# Designing a minibinder for a CoA-binding protein from Eubacteriales

Target sequence: MLEEMMLKEKVWAVVGANQNQEKYGNMIYHKLKRKGYDTYAVNARYDTVDGDPCYPDLSSVPAKIRVVNLVVNPRIGKGFIEEAARLGIPYVWFQPGTYSDELGELAEQLGLQVVQACVLVATR

Starting binder sequence: NEDDDEDDSPELRRLKRFLRRITREAMEIREETDNVRAMRRVITASQEAMMQDDFDERLARRLIRRLIRILRRQGRDPRVQRLLRRLEEEDARN

Here is the predicted structure of the unmutated complex.
């Protein structure tokens, strides 16, 4: 199952990670780290998330990202989908509310494999 | 985006924070009963709803009441009971 295949990948980027522990982007970032994933925060607004590096884009992450976890609205997510494809990243995980039919079609045309699910539920 | 929440009314921001905290607590519940699975579906739906421009106080309170109904149906897990109490306390603030 594709969701389970993604959860076996070790290197994740959380697009929309943020500094507020009461927001989903922060919760997701830390949950993945606690579960042992090699997790990178991606958000152009911040240099750090809770003392860890935060990168402005996927290309600046110093690792071979396998899964892009989108925690941003579809308008912002579009550019990351295009960047993921350029970098050869195989998987995109859409959090609830971050998917649109346009983005699904784009991801398919670019050869990306996608799921729509909540990573907090999937990794509980 | 969650970074855009600053445009919300103070009450809507408070309700969004509350729902996010409920999500954090709910994800620590390991029980796999029908009630807990139904709760997780509503929590996923609330995440989706909070990303939309038309999310408002009325919808937030409707989601809270739905969670209360689900969790009242039978739960012996202390974490489920704690979560229910917090939801009921929030609902009573109306």
């Amino acid at each position: 199952m594709l969701e389970e295949m993604m959860l076996k990948e070790k290197v994740w980027a959380v697009v929309g990670a943020n500094q507020n522990q009461e927001k989903y982007g922060n919760m997701i970032y830390h949950k993945l780290k606690r579960k042992g994933y090699d997790t990178y925060a991606v958000n152009a607004r911040y240099d750090t998330v809770d003392g860890d590096p935060c990168y402005p884009d996927l290309s600046s992450v110093p690792a071979k990202i396998r899964v892009v976890n989108l925690v941003v609205n579809p308008r912002i997510g579009k550019g990351f989908i295009e960047e993921a494809a350029r970098l050869g990243i195989p998987y995109v995980w859409f959090q609830p509310g971050t998917y649109s039919d346009e983005l699904g079609e784009l991801a398919e045309q670019l050869g990306l494999q996608v799921v729509q699910a909540c990573v907090l539920v999937a990794t509980r | 985006n969650e970074d855009d929440d600053e445009d919300d009314s103070p009450e809507l921001r408070r309700l969004k924070r509350f729902l996010r905290r409920i999500t954090r607590e709910a994800m620590e519940i390991r029980e796999e009963t029908d009630n807990v699975r139904a709760m997780r579906r509503v929590i996923t739906a609330s995440q989706e709803a909070m990303m939309q421009d038309d999310f408002d106080e009325r919808l937030a309170r409707r989601l809270i009441r739905r969670l209360i109904r689900i969790l009242r149906r039978q739960g012996r897990d202390p974490r489920v009971q704690r979560l229910l109490r917090r939801l009921e306390e929030e609902d009573a603030r109306n």

All structures here are modeled, and every effect on binding is a prediction rather than a measurement.

## Met27→Arg

Is predicted binding gained or reduced with Met27→Arg? Reduced, by a large margin.

Met27, in the binder's first helix, packs against the target's Leu120 and Val121. The mutant has no reliable pose, so its contacts are unknown, but a charged group probably suits these hydrophobic side chains poorly.

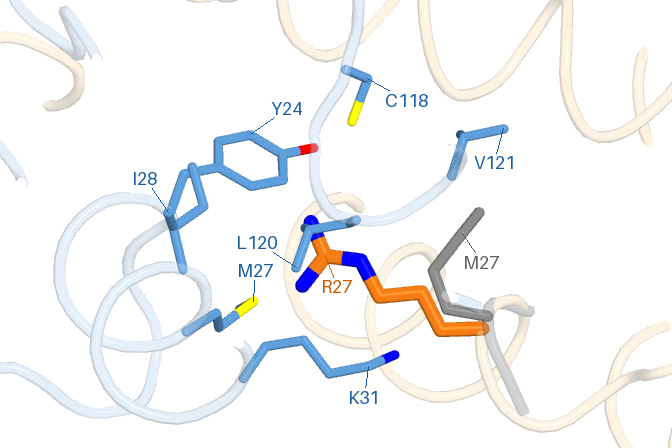
Met27→Arg overlaid on the parent pose near target Leu120 and Val121, with the old side chain gray, the new one orange and target residues blue. In every panel, a dashed line is a polar contact in that particular model; some don't hold up in repeat predictions, and the text doesn't count them.

## Glu2→Asp

Would the Glu2→Asp mutant be preferred over the parent sequence? No, the parent is predicted to bind better.

Glu2, in the binder's N-terminal loop, lies against target Lys23 and Tyr24. Its backbone hydrogen-bonds to Lys23, and its side chain to the backbone of Tyr24 and Gly25. Aspartate keeps the charge but is one carbon shorter and may not reach; the mutant's placement is uncertain.

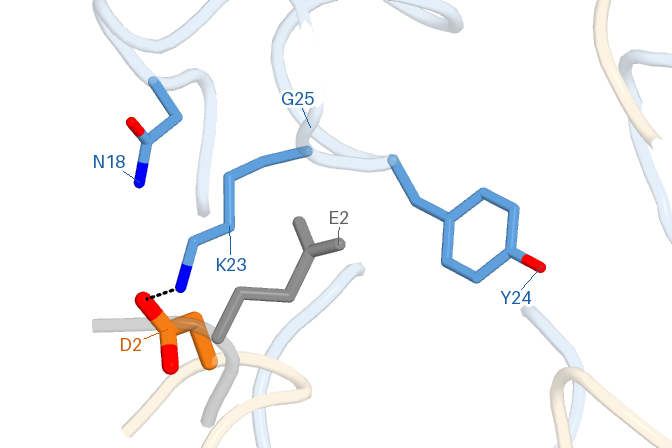
Glu2→Asp with target Lys23, Tyr24 and Gly25.

## Asn1→Asp

Is it correct to say that Asn1→Asp outperforms the parent sequence? Incorrect; it is predicted to bind less well.

The binder's first residue rests on target Val72 and Ile76 and hydrogen-bonds to the backbone of Asn73. Aspartate, which yields no dependable model, cannot donate a side-chain hydrogen bond and may bring unwelcome charge to these nonpolar neighbors.

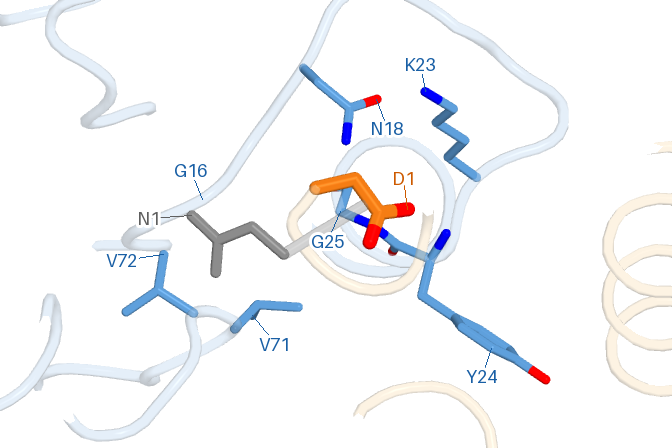
Asn1→Asp overlaid on the parent pose near target Val71 and Val72.

## Asp4→Phe

Is Asp4→Phe worse at binding than the parent sequence? Yes, it is predicted to be far worse.

Asp4, in the same loop, forms a salt bridge with target Arg45. Phenylalanine cannot supply that charge pairing, which may be why the mutant finds no convincing fit.

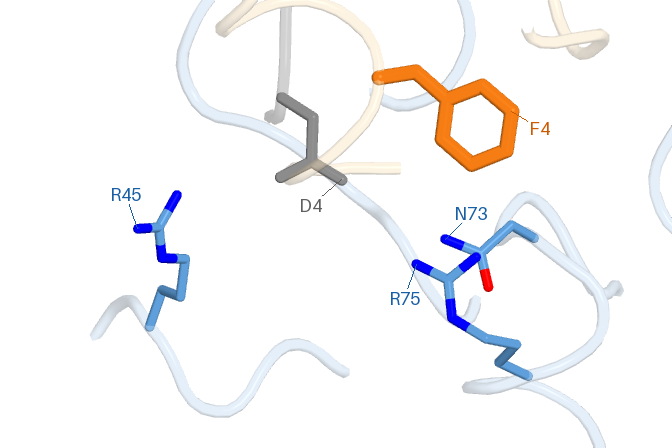
Asp4→Phe with target Arg45, Asn73 and Arg75.

## Met27→Asp

Does Met27→Asp raise or lower predicted binding? It lowers it sharply.

The binder cannot be placed with confidence. Both charges have now fared badly here, suggesting that target Leu120 and Val121 favor a nonpolar partner such as methionine.

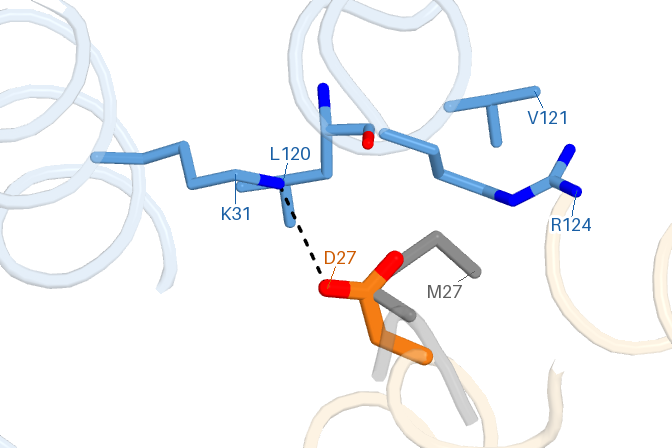
Met27→Asp with target Lys31, Leu120, Val121 and Arg124.

## Thr23→Ala

Would Thr23→Ala be chosen over the parent sequence? No, the parent is expected to bind much better.

Thr23, in the binder's first helix, both packs against and hydrogen-bonds to target Tyr24. Alanine removes the hydroxyl and a methyl group, leaving the pose unresolved. Either loss could be responsible.

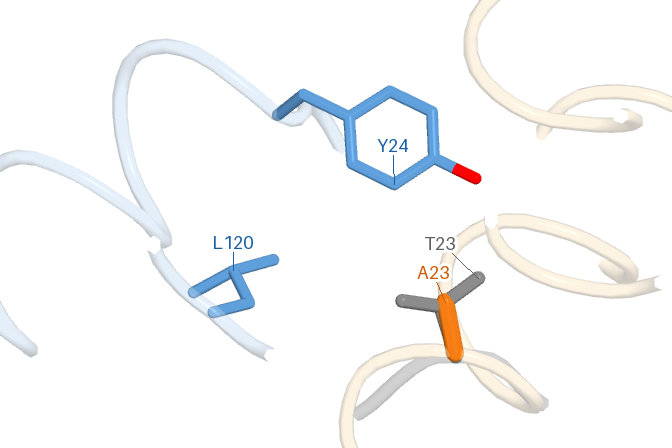
Thr23→Ala overlaid on the parent pose near target Tyr24 and Leu120.

## Glu2→Met

Is it true that Glu2→Met outperforms the parent sequence? It is not; its computed binding is weaker.

Methionine has the length that aspartate lacks, but no carboxylate to accept hydrogen bonds from the backbone of target Tyr24 and Gly25. No trustworthy pose emerges, and reach alone seems insufficient.

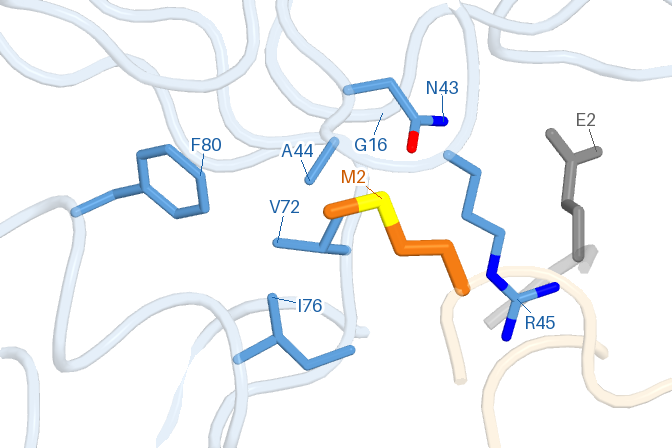
Glu2→Met overlaid on the parent pose near target Asn43, Arg45, Val72 and Ile76.

## Arg17→Gln

Is Arg17→Gln a poorer binder than the parent sequence? No, the two are predicted to be about equivalent.

Arg17, in the binder's first helix, packs against target Glu22 and forms a salt bridge with it. Glutamine keeps only the packing. Elsewhere, binder Asn1, Asp3 and Asp5 gain contacts with target Asn73, Tyr46 and Lys23 respectively, while binder Arg30 loses its hydrogen bond to the backbone of target Arg124. The salt bridge appears dispensable, or these shifts offset it. The parent sequence stays.

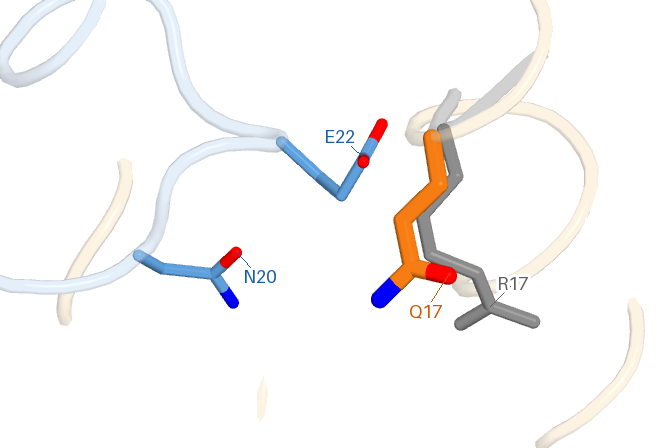
Arg17→Gln with target Asn20 and Glu22.

## Arg20→Lys

Is predicted binding gained or reduced with Arg20→Lys? Greatly reduced.

Arg20, one helical turn further along the binder, lies against target Glu22, Lys23 and Tyr24. Lysine preserves the charge yet gives no credible pose. What matters may be the packing surface of arginine's broad, flat guanidinium group.

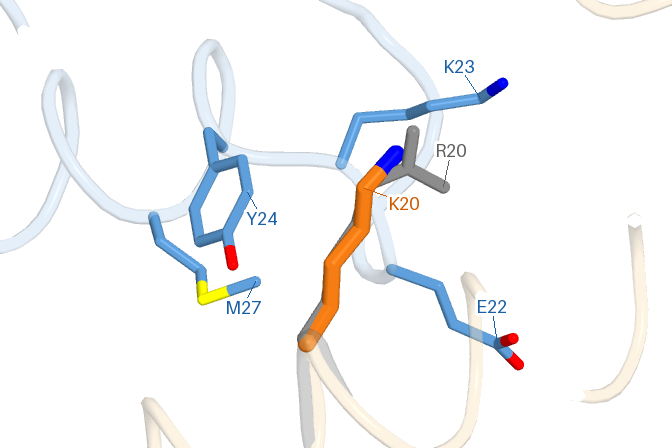
Arg20→Lys with target Glu22, Lys23, Tyr24 and Met27.

## Glu2→Val

Would Glu2→Val be preferred over the parent sequence? No, the models strongly favor the parent.

Valine is short, branched and nonpolar, so it offers neither glutamate's reach nor its hydrogen bonds to the target backbone. That is a likely explanation, though the mutant's own contacts cannot be established.

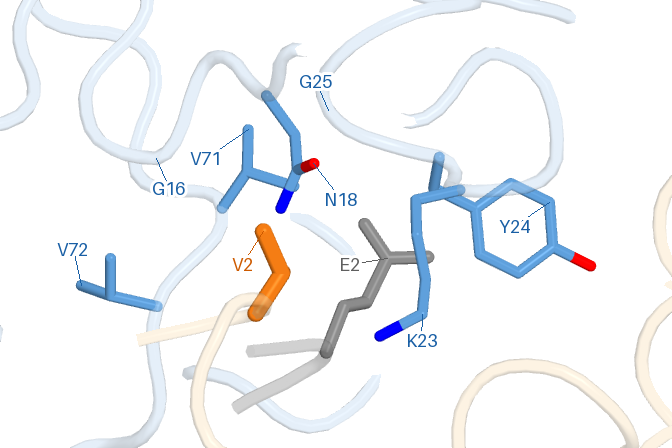
Glu2→Val with target Lys23, Tyr24, Gly25 and Val72.

## Met51→Asp

Is it correct that Met51→Asp outperforms the parent sequence? Incorrect; it is predicted to fall far behind.

Met51, in the binder's second helix, nestles against target Val72, Asn73 and Gly97. Aspartate produces no reliable complex, plausibly because it fills less space and its charge is costly to shield from water.

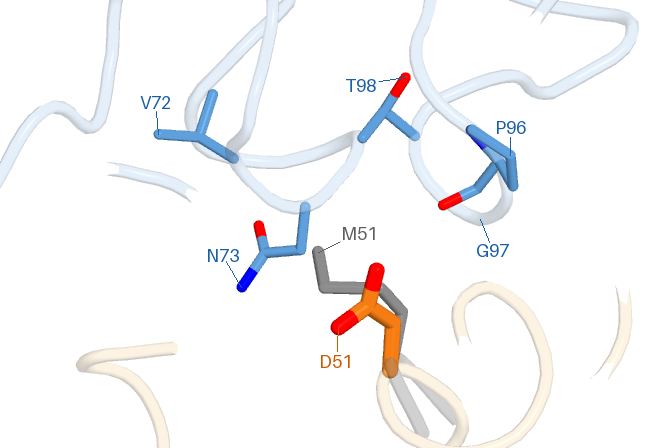
Met51→Asp overlaid on the parent pose near target Val72, Asn73 and Gly97.

## Gln52→Ile

Does Gln52→Ile bind worse than the parent sequence? Yes, much worse in the prediction.

Gln52, in the loop after the binder's second helix, only grazes target Gly97. The isoleucine mutant has no well-defined pose, and so slight a contact does not explain so large a loss.

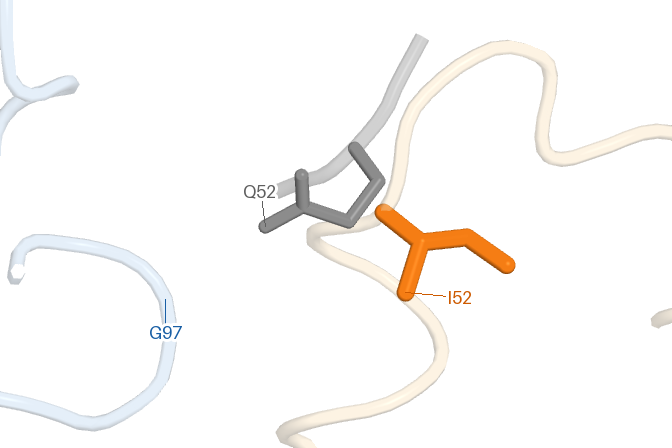
Gln52→Ile overlaid on the parent pose beside target Gly97.

## Glu2→Gln

Does predicted binding rise or fall with Glu2→Gln? It falls steeply.

Glutamine nearly matches glutamate's shape but is neutral, and its placement is again uncertain. Together with aspartate, methionine and valine, this suggests that bonding to the backbone of target Tyr24 and Gly25 takes both length and negative charge. The contacts do not explain why glutamine fares worse than methionine.

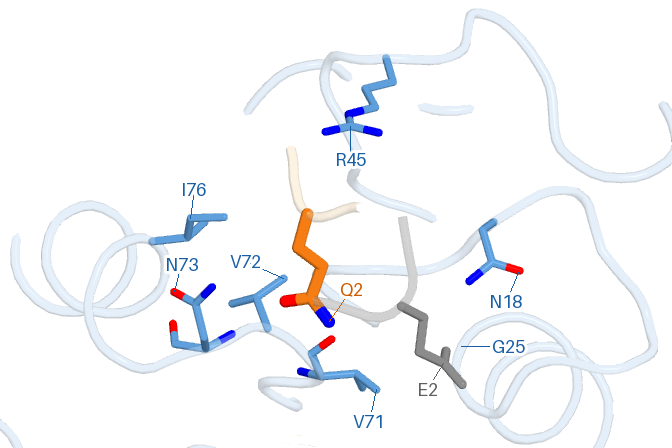
Glu2→Gln overlaid on the parent pose near target Gly25, Arg45 and Val72.

## Gln47→Arg

Would Gln47→Arg be favored over the parent sequence? No, the parent is predicted to bind far better.

Gln47, in the binder's second helix, packs against target Tyr24 and Pro96 and hydrogen-bonds to Gln95. Arginine leaves the binding mode unclear. It may be too long for this space, and its side chain cannot accept hydrogen bonds as an amide can.

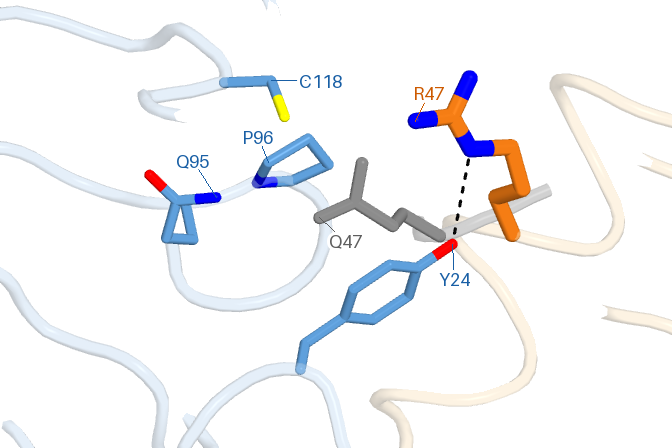
Gln47→Arg with target Tyr24, Gln95 and Pro96.

## Asp3→Tyr

Is it fair to say that Asp3→Tyr outperforms the parent sequence? No; it underperforms in the prediction.

Asp3, in the binder's N-terminal loop, engages target Arg45 through packing, a salt bridge and a backbone hydrogen bond, and also hydrogen-bonds to Tyr46. The tyrosine mutant cannot be positioned reliably, perhaps because a bulky neutral ring disrupts this polar network.

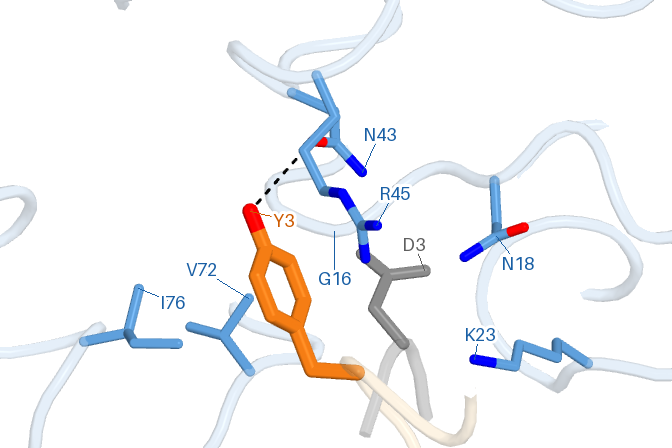
Asp3→Tyr with target Asn18, Asn43 and Arg45.

## Asp3→Ala

Is Asp3→Ala worse at binding than the parent sequence? Yes, its predicted binding is far weaker.

Alanine adds no bulk, yet it too lacks a dependable pose. The loss shared with tyrosine is the carboxylate, so its bonds to target Arg45 and Tyr46 probably matter.

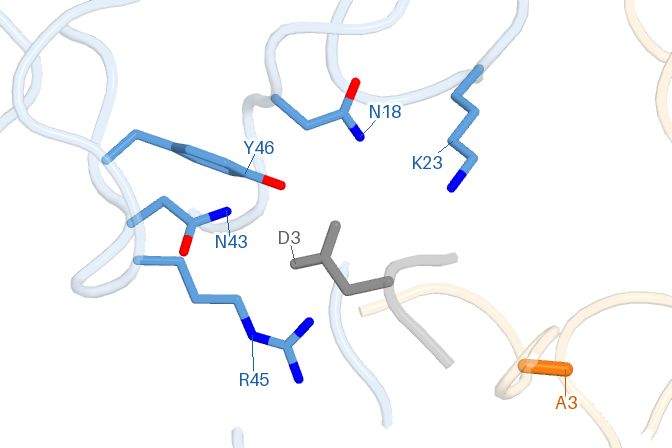
Asp3→Ala overlaid on the parent pose near target Arg45 and Tyr46.

## Arg20→Tyr

Is predicted binding gained or reduced with Arg20→Tyr? Gained, by a large margin.

Tyrosine keeps arginine's packing against target Glu22, Lys23 and Tyr24 and also reaches the target's Met27. Given the lysine result, this position seems to reward a broad, flat side chain rather than positive charge, and an aromatic ring suits the neighboring methionine. This mutant becomes the parent sequence.

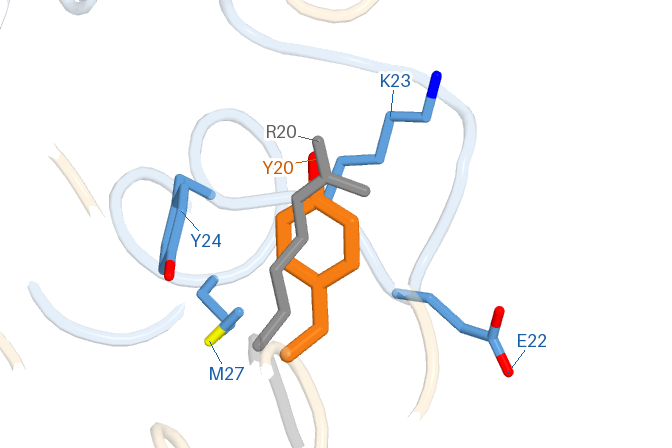
Arg20→Tyr with target Glu22, Lys23, Tyr24 and Met27.

## Arg30→Ile

Would Arg30→Ile be preferred over the parent sequence, which now carries Tyr20? Yes, it is predicted to bind better.

In this parent, Arg30 of the binder's first helix only brushes target Arg124; isoleucine makes similarly light contact with Val121. Elsewhere, binder Glu31 gains a salt bridge with target Arg34, Ile43 packs against target Leu120, and Met51 reaches target Val71. Binder Arg40 no longer sits close to the like charge of target Arg124, while binder Glu48 loses contact with target Gly97.

The benefit therefore seems indirect: removing a positive charge near Arg124 may let the helices settle more favorably. The change is kept.

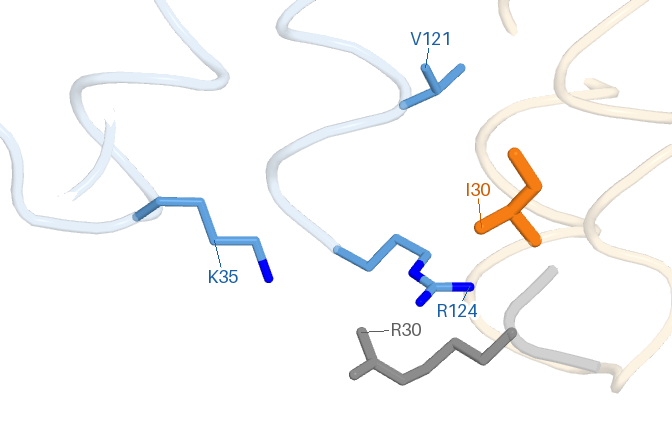
Arg30→Ile with target Lys35, Val121 and Arg124.

## The resulting design

The best design combines Arg20→Tyr and Arg30→Ile. It is predicted to bind far better than the starting binder, with a confidently modeled interface.

Final binder sequence: NEDDDEDDSPELRRLKRFLYRITREAMEIIEETDNVRAMRRVITASQEAMMQDDFDERLARRLIRRLIRILRRQGRDPRVQRLLRRLEEEDARN

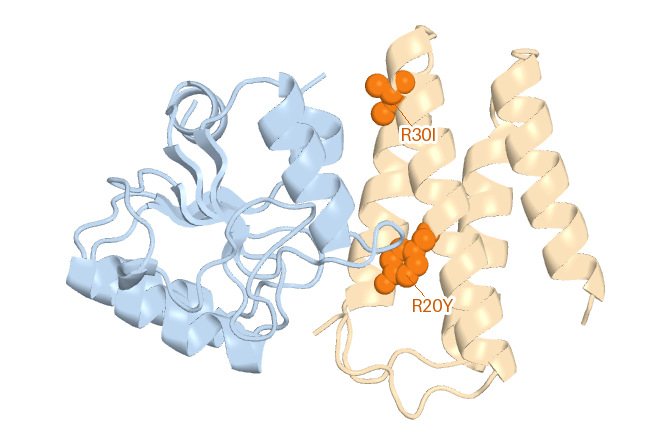
The whole final complex, with the target pale blue, the binder pale orange and the side chains that differ from the start as orange spheres.

## What this target wants from a binder

The predictions favor an acidic N-terminal loop led by neutral Asn1. Glu2 supplies a long carboxylate for the backbone of target Tyr24 and Gly25. In the final model, Asp3 hydrogen-bonds to target Asn18, Asn43 and Tyr46, and Asp4 pairs with target Arg45.

On the binder's helices, they favor an aromatic residue at position 20, against target Glu22, Lys23, Tyr24 and Met27. Thr23 and Gln47 combine packing on target Tyr24 with hydrogen bonds, to Tyr24 and Gln95 respectively. The binder's Met27 and Met51 provide nonpolar surface, the first for target Leu120 and the second for Val71, Val72 and Gly97. Isoleucine is preferred to arginine at position 30, while position 17 tolerates glutamine.

The models argue against charge in place of either methionine, loss of the acids at positions 2 to 4, alanine at 23, arginine at 47 and, for unclear reasons, isoleucine at 52. Even conservative changes deserve caution: Asn1→Asp, Glu2→Asp, Glu2→Gln and Arg20→Lys all weaken predicted binding.